Substitutions in a minibinder against a short-chain dehydrogenase/reductase

A tryptophan set in a loop was the most distinctive residue of the site on the target, a eukaryotic short-chain dehydrogenase/reductase (SDR). Around it lay nonpolar loop residues and a helix rich in acidic side chains. An 86-residue minibinder faced this surface with its first two helices. All structures and binding effects described here came from computation rather than experiment.

The target sequence was: MAGQLIWLVTGCTSGLGEALAQAILSKGDKVIATARGSKGVSGIERLSALEESGAAVLELDITASQEELNEKAKEAWDIYGRIDVLVNNAGSVKGGLVEEINEEIFLDVIRTNVSGPMNLTRALLPFMRARRSGTLLFTGSISHHLAITGSSCYIGSKGLLDAIIPTLALEVAPFDLRVCNLSFGFFRTELMSENNATHATAKQIPELAELHKVVEDSLEVGAVDWPGDPRKGCELVVEAVRGEGRCAGKELPLRLPIGSDAPSIIRNNCSERMKICDEWEGITTLTNRD

The starting binder sequence was: MSEGRQRVIRKVLRRARELLDRYEAEKRKTGTSNTPKGKLLYYLIKSFNMLLWKLAVNFGIQDLPEYKEHIRRYEEVKREYRRLNR

Predicted starting complex, target first:
């Protein structure tokens, strides 16, 4: 069983990242908590409460260039001489109707939620691979199993992440590295706060006015005090990674659904897909050459 | 259940009910829901049904009379809409 683990966690100023850093410290592990600067305040200053609790702190912008992330990954590695667990948790939400957003808005969300995490992972892989030890975690979401008006960017980004991770896992498995998509349900976090979620549009189309009201209501629903407790969810993550407590004797799966709502949302999506297969199989499979 | 969460749930249920009432009014006025307005209303109703389903899964509102009535009306509208637009 592993001794003290060293974690690198992105997006630690609030929500799941903050709760995870606290759970890591409570377990006796070490954490390098990261954040970018915002509103004239440095990422390091924004992490002062976690630093007081014993976290190492590092300013890191997940959307930075590959070269900048390579330098930051080396800096993070050198704090304790290794990193055992990377948690790609930084993320953003931009809401808007598909017809009313543009490619730039969409790609901004993709950069934060998908390509940035992949770039940071790429930056750390040489170190982890050489040690033949490491776990790569991504803060995913069960929301990509749903259709929610105005959420195409976020849902799309989490779906893209979920699609990439199995291939990454296959590529790194020969080097004894683990990969897991932490598929969170709806938790009480600040992800839907004005700082992390915006209603972004490139244009407003008058004929879609009633759909705009749905988007507004969807954002309001997203901000409710969901029953998911970030502390409990993140304690479970630490137990799952360490193979301890409630997770003793269990292998870390490729996708870990976390939250009381996660199994039913996933099962509902799977059931709807199976219904289509059942209905259409006798028709749409008659396409082979003679 | 918190006061803020209850307010949002009631608001979404009320808006969904209003949309269903508007759908039925369009049907009464025109003799069919297969009109541009009827089609728009149907898809707005579907959107609110998704919001309500998220809330139901998370907060256990399946037993609320207002939620049960919404589901009954929604399923009736869904069946009728599919029949009329086949």
């Amino acid at each position: 069983m592993a001794g003290q683990l060293i974690w690198l966690v992105t997006g630690c100023t609030s929500g799941l990242g903050e709760a995870l850093a606290q759970a890591i410290l409570s377990k006796g592990d070490k954490v390098i908590a990261t954040a970018r600067g915002s509103k004239g305040v440095s990422g390091i200053e924004r992490l002062s409460a976690l630093e007081e609790s014993g976290a190492a702190v590092l300013e890191l912008d997940i959307t930075a260039s590959q070269e900048e992330l390579n330098e930051k990954a080396k800096e993070a590695w050198d704090i304790y001489g290794r990193i055992d667990v990377l948690v790609n948790n930084a993320g953003s939400v931009k809401g808007g109707l598909v017809e009313e957003i543009n490619e730039e808005i969409f790609l901004d969300v993709i950069r934060t939620n998908v390509s940035g995490p992949m770039n940071l992972t790429r930056a750390l892989l040489p170190f982890m691979r050489a040690r033949r030890s490491g776990t790569l975690l991504f803060t995913g979401s069960i929301s990509h199993h749903l259709a929610i008006t105005g959420s195409s960017c976020y849902i799309g980004s989490k779906g893209l992440l979920d699609a990439i991770i199995p291939t990454l896992a296959l590529e790194v498995a020969p080097f004894d590295l683990r990969v897991c998509n932490l598929s969170f349900g709806f938790f009480r976090t600040e992800l839907m706060s004005e700082n992390n979620a915006t209603h972004a549009t490139a244009k407003q189309i008058p004929e879609l006015a009633e759909l705009h009201k749905v988007v507004e209501d969807s954002l309001e629903v997203g901000a409710v005090d969901w029953p998911g407790d970030p502390r409990k969810g993140c304690e479970l993550v630490v137990e799952a990674v360490r193979g301890e407590g409630r997770c003793a004797g269990k292998e870390l799966p490729l996708r870990l659904p976390i939250g009381s709502d996660a199994p039913s949302i996933i099962r509902n999506n799977c059931s709807e897909r199976m219904k289509i297969c059942d209905e259409w199989e006798g028709i749409t499979t008659l396409t082979n050459r003679d | 259940m918190s006061e803020g969460r209850q307010r949002v749930i009631r608001k979404v249920l009320r808006r969904a009910r209003e949309l269903l009432d508007r759908y039925e009014a369009e049907k009464r006025k025109t003799g069919t829901s297969n009109t541009p307005k009827g089609k728009l209303l149907y898809y707005l109703i579907k959107s609110f049904n998704m919001l309500l389903w998220k809330l139901a899964v998370n907060f256990g509102i399946q037993d609320l009379p207002e939620y049960k009535e919404h589901i009954r009306r929604y399923e009736e509208v869904k069946r009728e809409y599919r029949r009329l637009n086949r």

Each step made one substitution in the working design, the best binder up to that point, and was judged against it.

With Phe59→Leu, the binder was predicted to grip the target far more loosely than the starting design did. Phe59, on binder helix 2, had rested against target Val224, Trp226 and Pro227. The variant could not be placed reliably, but the loss suggested that this loop needed the broad face of a ring. Phe59 stayed.

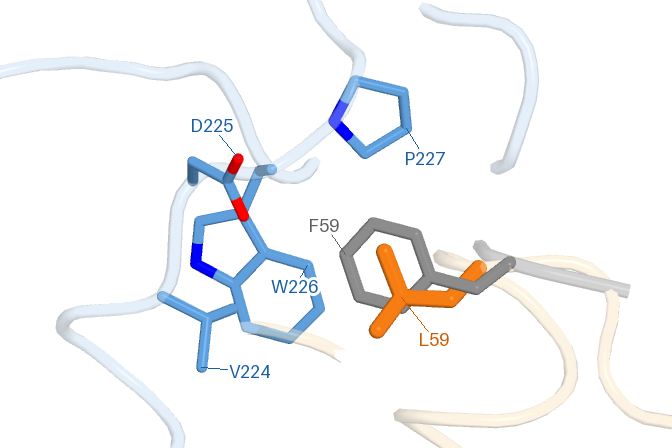
Phe59→Leu laid onto the earlier design's pose near target Val224, Trp226 and Pro227, with the old side chain gray, the new one orange and target residues blue. Only one of the repeated predictions is pictured each time, with dashes for its possible hydrogen bonds; the text goes by what most predictions agree on, which may be fewer bonds.

Taken on its own, Lys54→Trp appeared neutral for predicted binding. On helix 2, the lysine had lain among target Leu146, Ile148, Phe186 and Trp226. Tryptophan exchanged Leu146 for Val221 and kept the rest, while binder Trp53 gained target Ser264 and binder Leu51 lost target Asp217. These exchanges may have cancelled out, and the substitution was not kept.

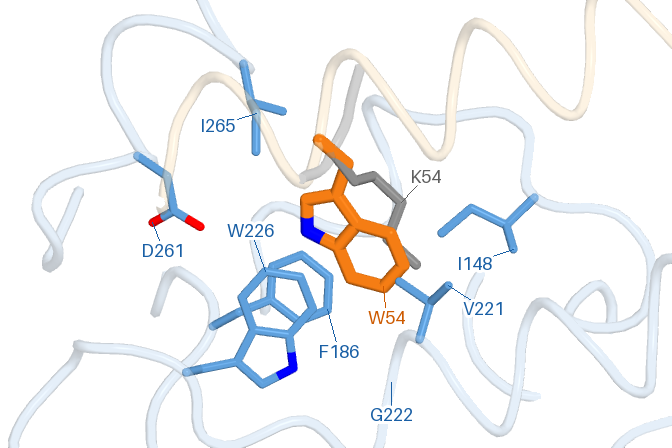
Lys54→Trp among target Ile148, Phe186, Val221 and Trp226.

The Leu44→Tyr variant showed a loss in computed affinity. Leu44, on helix 2, had nestled against target Glu210 and Leu211. No dependable binding arrangement emerged for tyrosine, whose large, rigid ring may have fitted this spot poorly. The working design was unchanged.

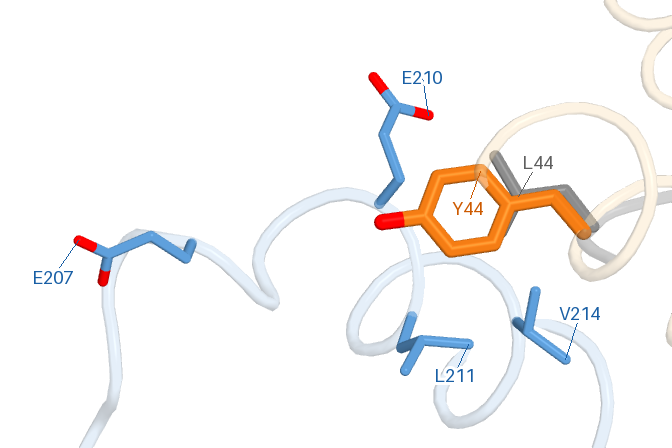
Leu44→Tyr beside target Glu207, Glu210, Leu211 and Val214.

Lys11→Arg counted as a setback for predicted binding. From helix 1, the lysine had formed salt bridges with target Asp217 and Glu220. Arginine preserved the charge, so its longer reach or broader tip may have been at fault, although its contacts were too uncertain to tell. Lysine was retained.

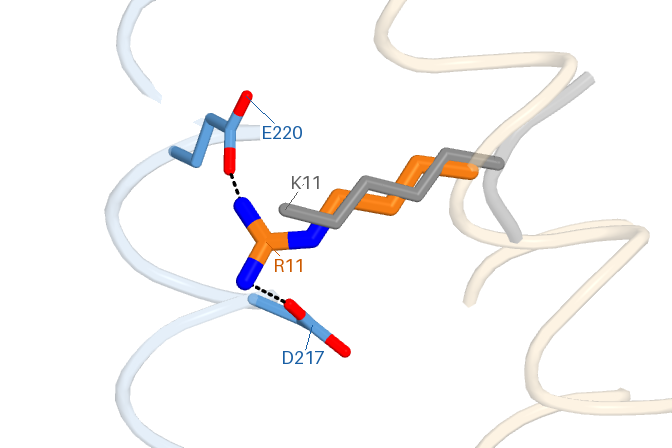
Lys11→Arg with target Asp217 and Glu220.

Once Val8→Leu was made, the binder was expected to hold the target about as tightly as before. Either side chain at this helix 1 position touched target Glu220, Val221 and Val224, while binder Arg5 shifted its packing from target Asp225 to Val224. The extra carbon reached no new partner, and valine stayed.

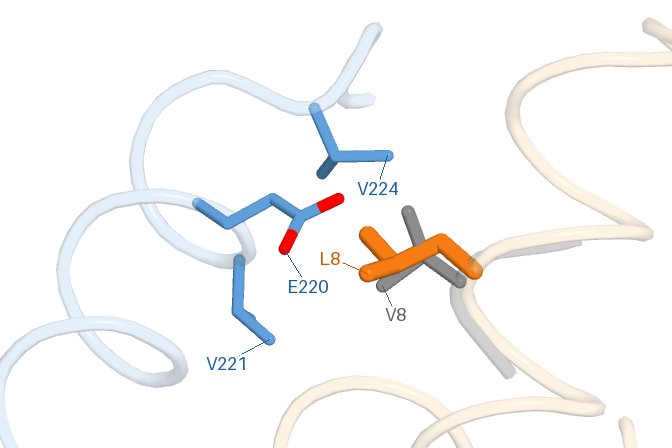
Val8→Leu facing target Glu220, Val221 and Val224.

By itself, Leu51→Val appeared to disfavor modelled binding. Leu51 had extended from helix 2 to target Asp217 and Ser218. Valine, shorter and branched nearer the backbone, perhaps could not span that distance, though the variant's placement was unresolved. It was set aside.

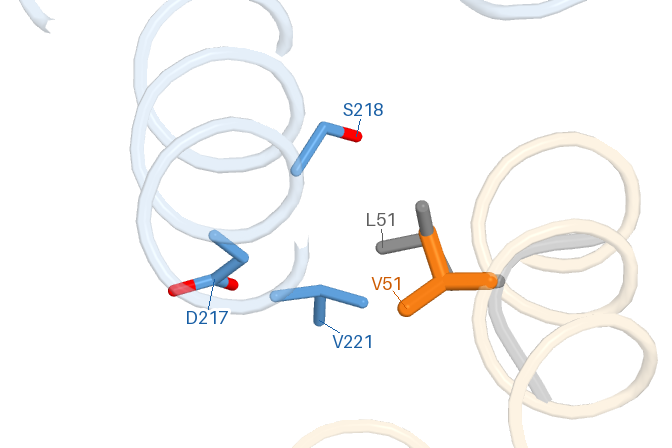
Leu51→Val near target Asp217, Ser218 and Val221.

The Leu51→Gln variant also lost predicted affinity and was dropped. Glutamine had the length to replace leucine against target Asp217 and Ser218, but ended in a polar amide, and it yielded no trustworthy complex. Together with valine, it suggested that the position needed both reach and nonpolar character.

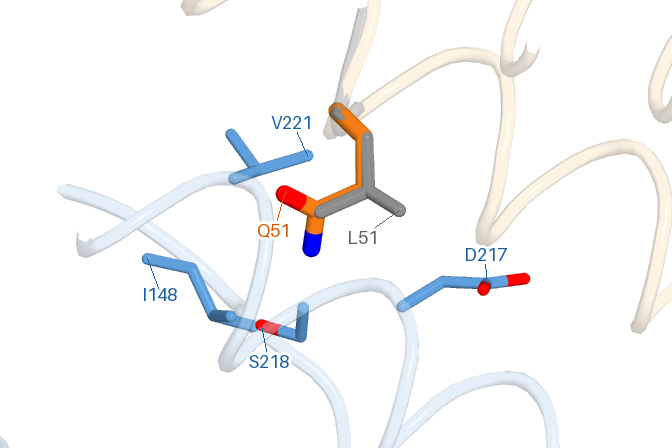
Leu51→Gln laid onto the earlier design's pose, with target Ile148, Asp217, Ser218 and Val221.

Leu55→Asp rated as a large loss for predicted binding. Leu55, on helix 2, had covered target Val221 and Trp226. The variant's own contacts could not be established, but a carboxylate there would probably have given up water without finding a compensating partner. Leucine remained.

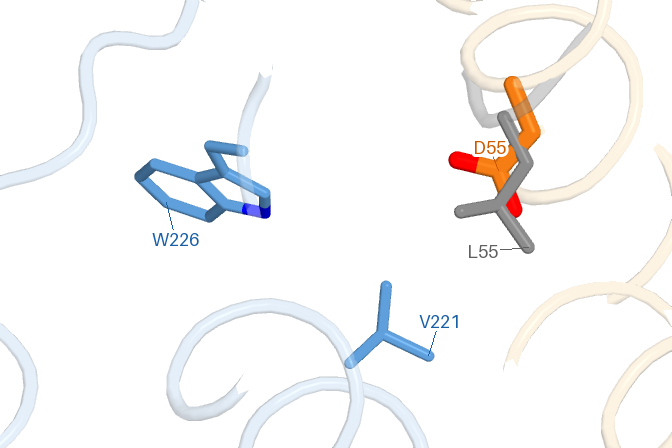
Leu55→Asp next to target Val221 and Trp226.

With Phe48→Tyr in place, the binder was predicted to grip the target far more tightly. The ring on helix 2 still lay against target Val214 and Asp217, and the added hydroxyl formed a hydrogen bond to Asp217. The gain plausibly came from giving that acidic residue a donor at no cost in packing. This variant became the working design.

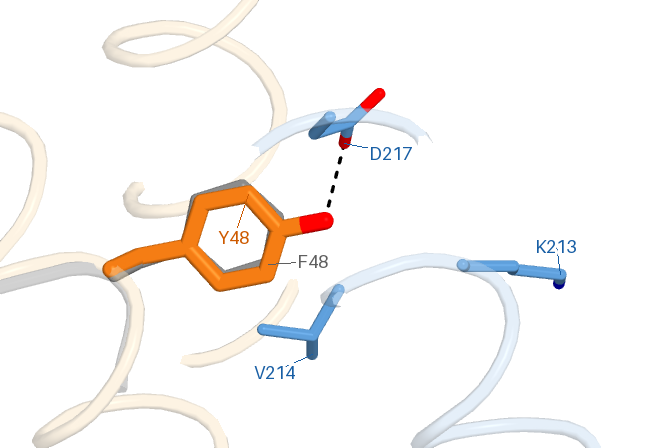
Phe48→Tyr with target Lys213, Val214 and Asp217.

As a single change to that design, Arg5→Thr appeared to favor computed binding. Arginine, on helix 1, had leaned on target Asp225 and formed a salt bridge with it. Threonine instead touched target Val224 and hydrogen-bonded to the backbone of Asp225. Elsewhere, binder Arg15 lost its packing against target Asp217, and binder Arg15 and Arg82 came near the like charges of target Lys213 and Lys275, respectively. A short side chain that was cheaper to hold still may have outweighed these drawbacks. Thr5 was carried forward with Tyr48.

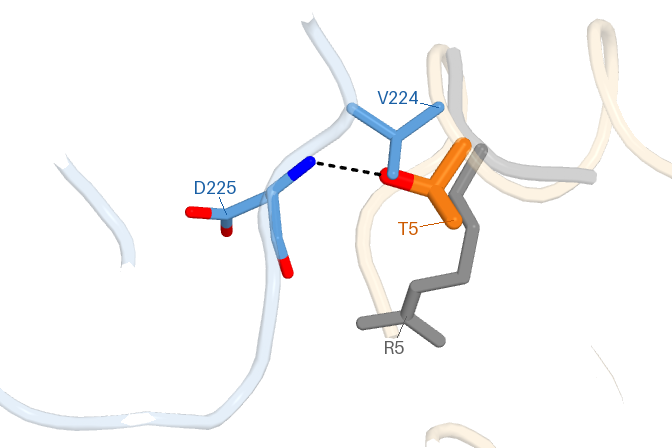
Arg5→Thr beside target Val224 and Asp225.

The Leu44→Phe variant registered a loss in predicted affinity and was not adopted. Phenylalanine met target Glu210 and Leu211 just as leucine had, so the contacts did not explain the result. Since tyrosine had also fared worse, the likelier problem was the aromatic ring that the two shared.

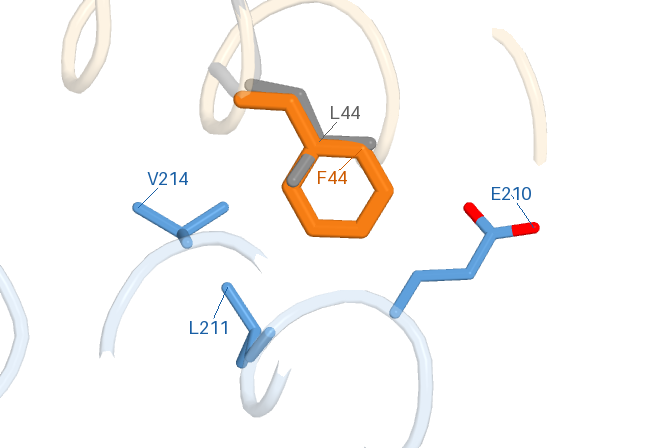
Leu44→Phe near target Glu210, Leu211 and Val214.

Lys54→Ile came out ahead in predicted binding. Isoleucine kept all the lysine's partners, target Leu146, Ile148, Phe186 and Trp226, and binder Leu51 gained contact with target Val221. A hydrocarbon presumably suited this nonpolar pocket better than a charged amine. Tryptophan had removed the charge without benefit in an earlier background, however, so compact shape probably mattered too. Ile54 joined the working design.

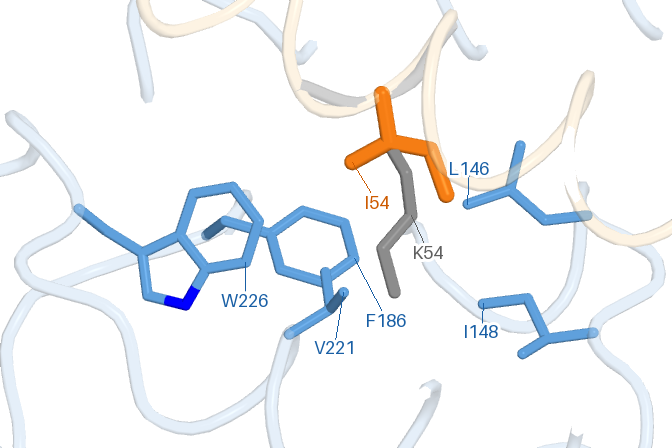
Lys54→Ile among target Leu146, Ile148, Phe186, Val221 and Trp226.

After Ile9→Val, the binder was expected to hold on about as firmly as the working design. Neither residue at this helix 1 position made lasting contact with the target, which was consistent with the lack of effect. Isoleucine stayed.

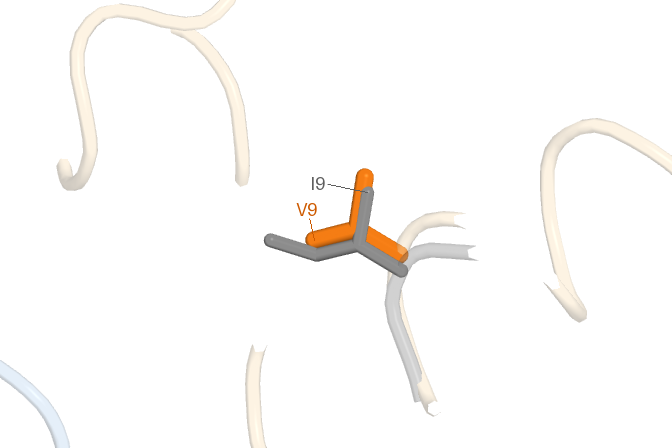
Ile9→Val, with no target residue close enough to be drawn.

Considered alone, Val57→Ser appeared neutral for modelled binding. Valine, on helix 2, had sat against target Asp261, which serine only grazed. That contact evidently contributed little, and the substitution was not carried forward.

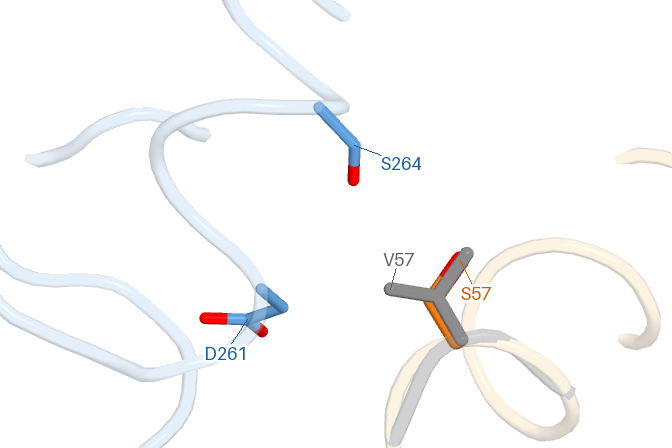
Val57→Ser near target Asp261 and Ser264.

The best design overall carried Arg5→Thr/Phe48→Tyr/Lys54→Ile. It was predicted to bind far better than the starting design, through a confidently modelled interface.

Its sequence was: MSEGTQRVIRKVLRRARELLDRYEAEKRKTGTSNTPKGKLLYYLIKSYNMLLWILAVNFGIQDLPEYKEHIRRYEEVKREYRRLNR

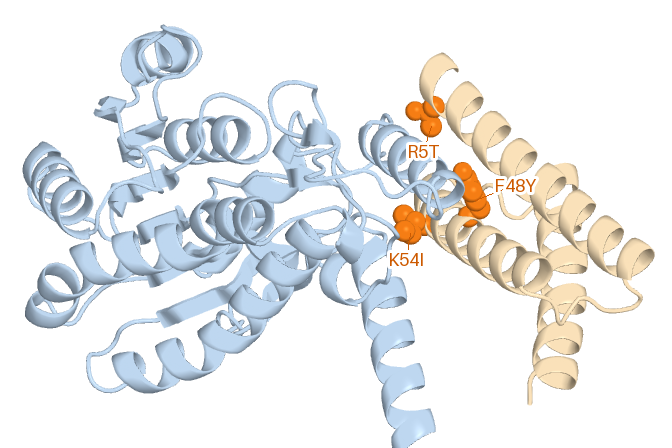
The whole final complex, with the target pale blue, the binder pale orange and the side chains of Arg5→Thr/Phe48→Tyr/Lys54→Ile as orange spheres.

Against this target, the predictions favored a nonpolar cluster on binder helix 2 around target Trp226: a compact isoleucine at 54, leucine at 55 and an aromatic ring at 59. Along the target's acidic helix, they favored leucines at binder positions 44 and 51, lysine at 11, and especially a tyrosine at 48 able to hydrogen-bond to target Asp217. At binder position 5, a short hydrogen-bonding side chain was preferred to a long charged one, while positions 8, 9 and 57 tolerated the modest changes tried. The predictions argued against a ring at 44, a shorter or polar residue at 51 and arginine at 11, and most strongly against an acid at 55 or the loss of the ring at 59.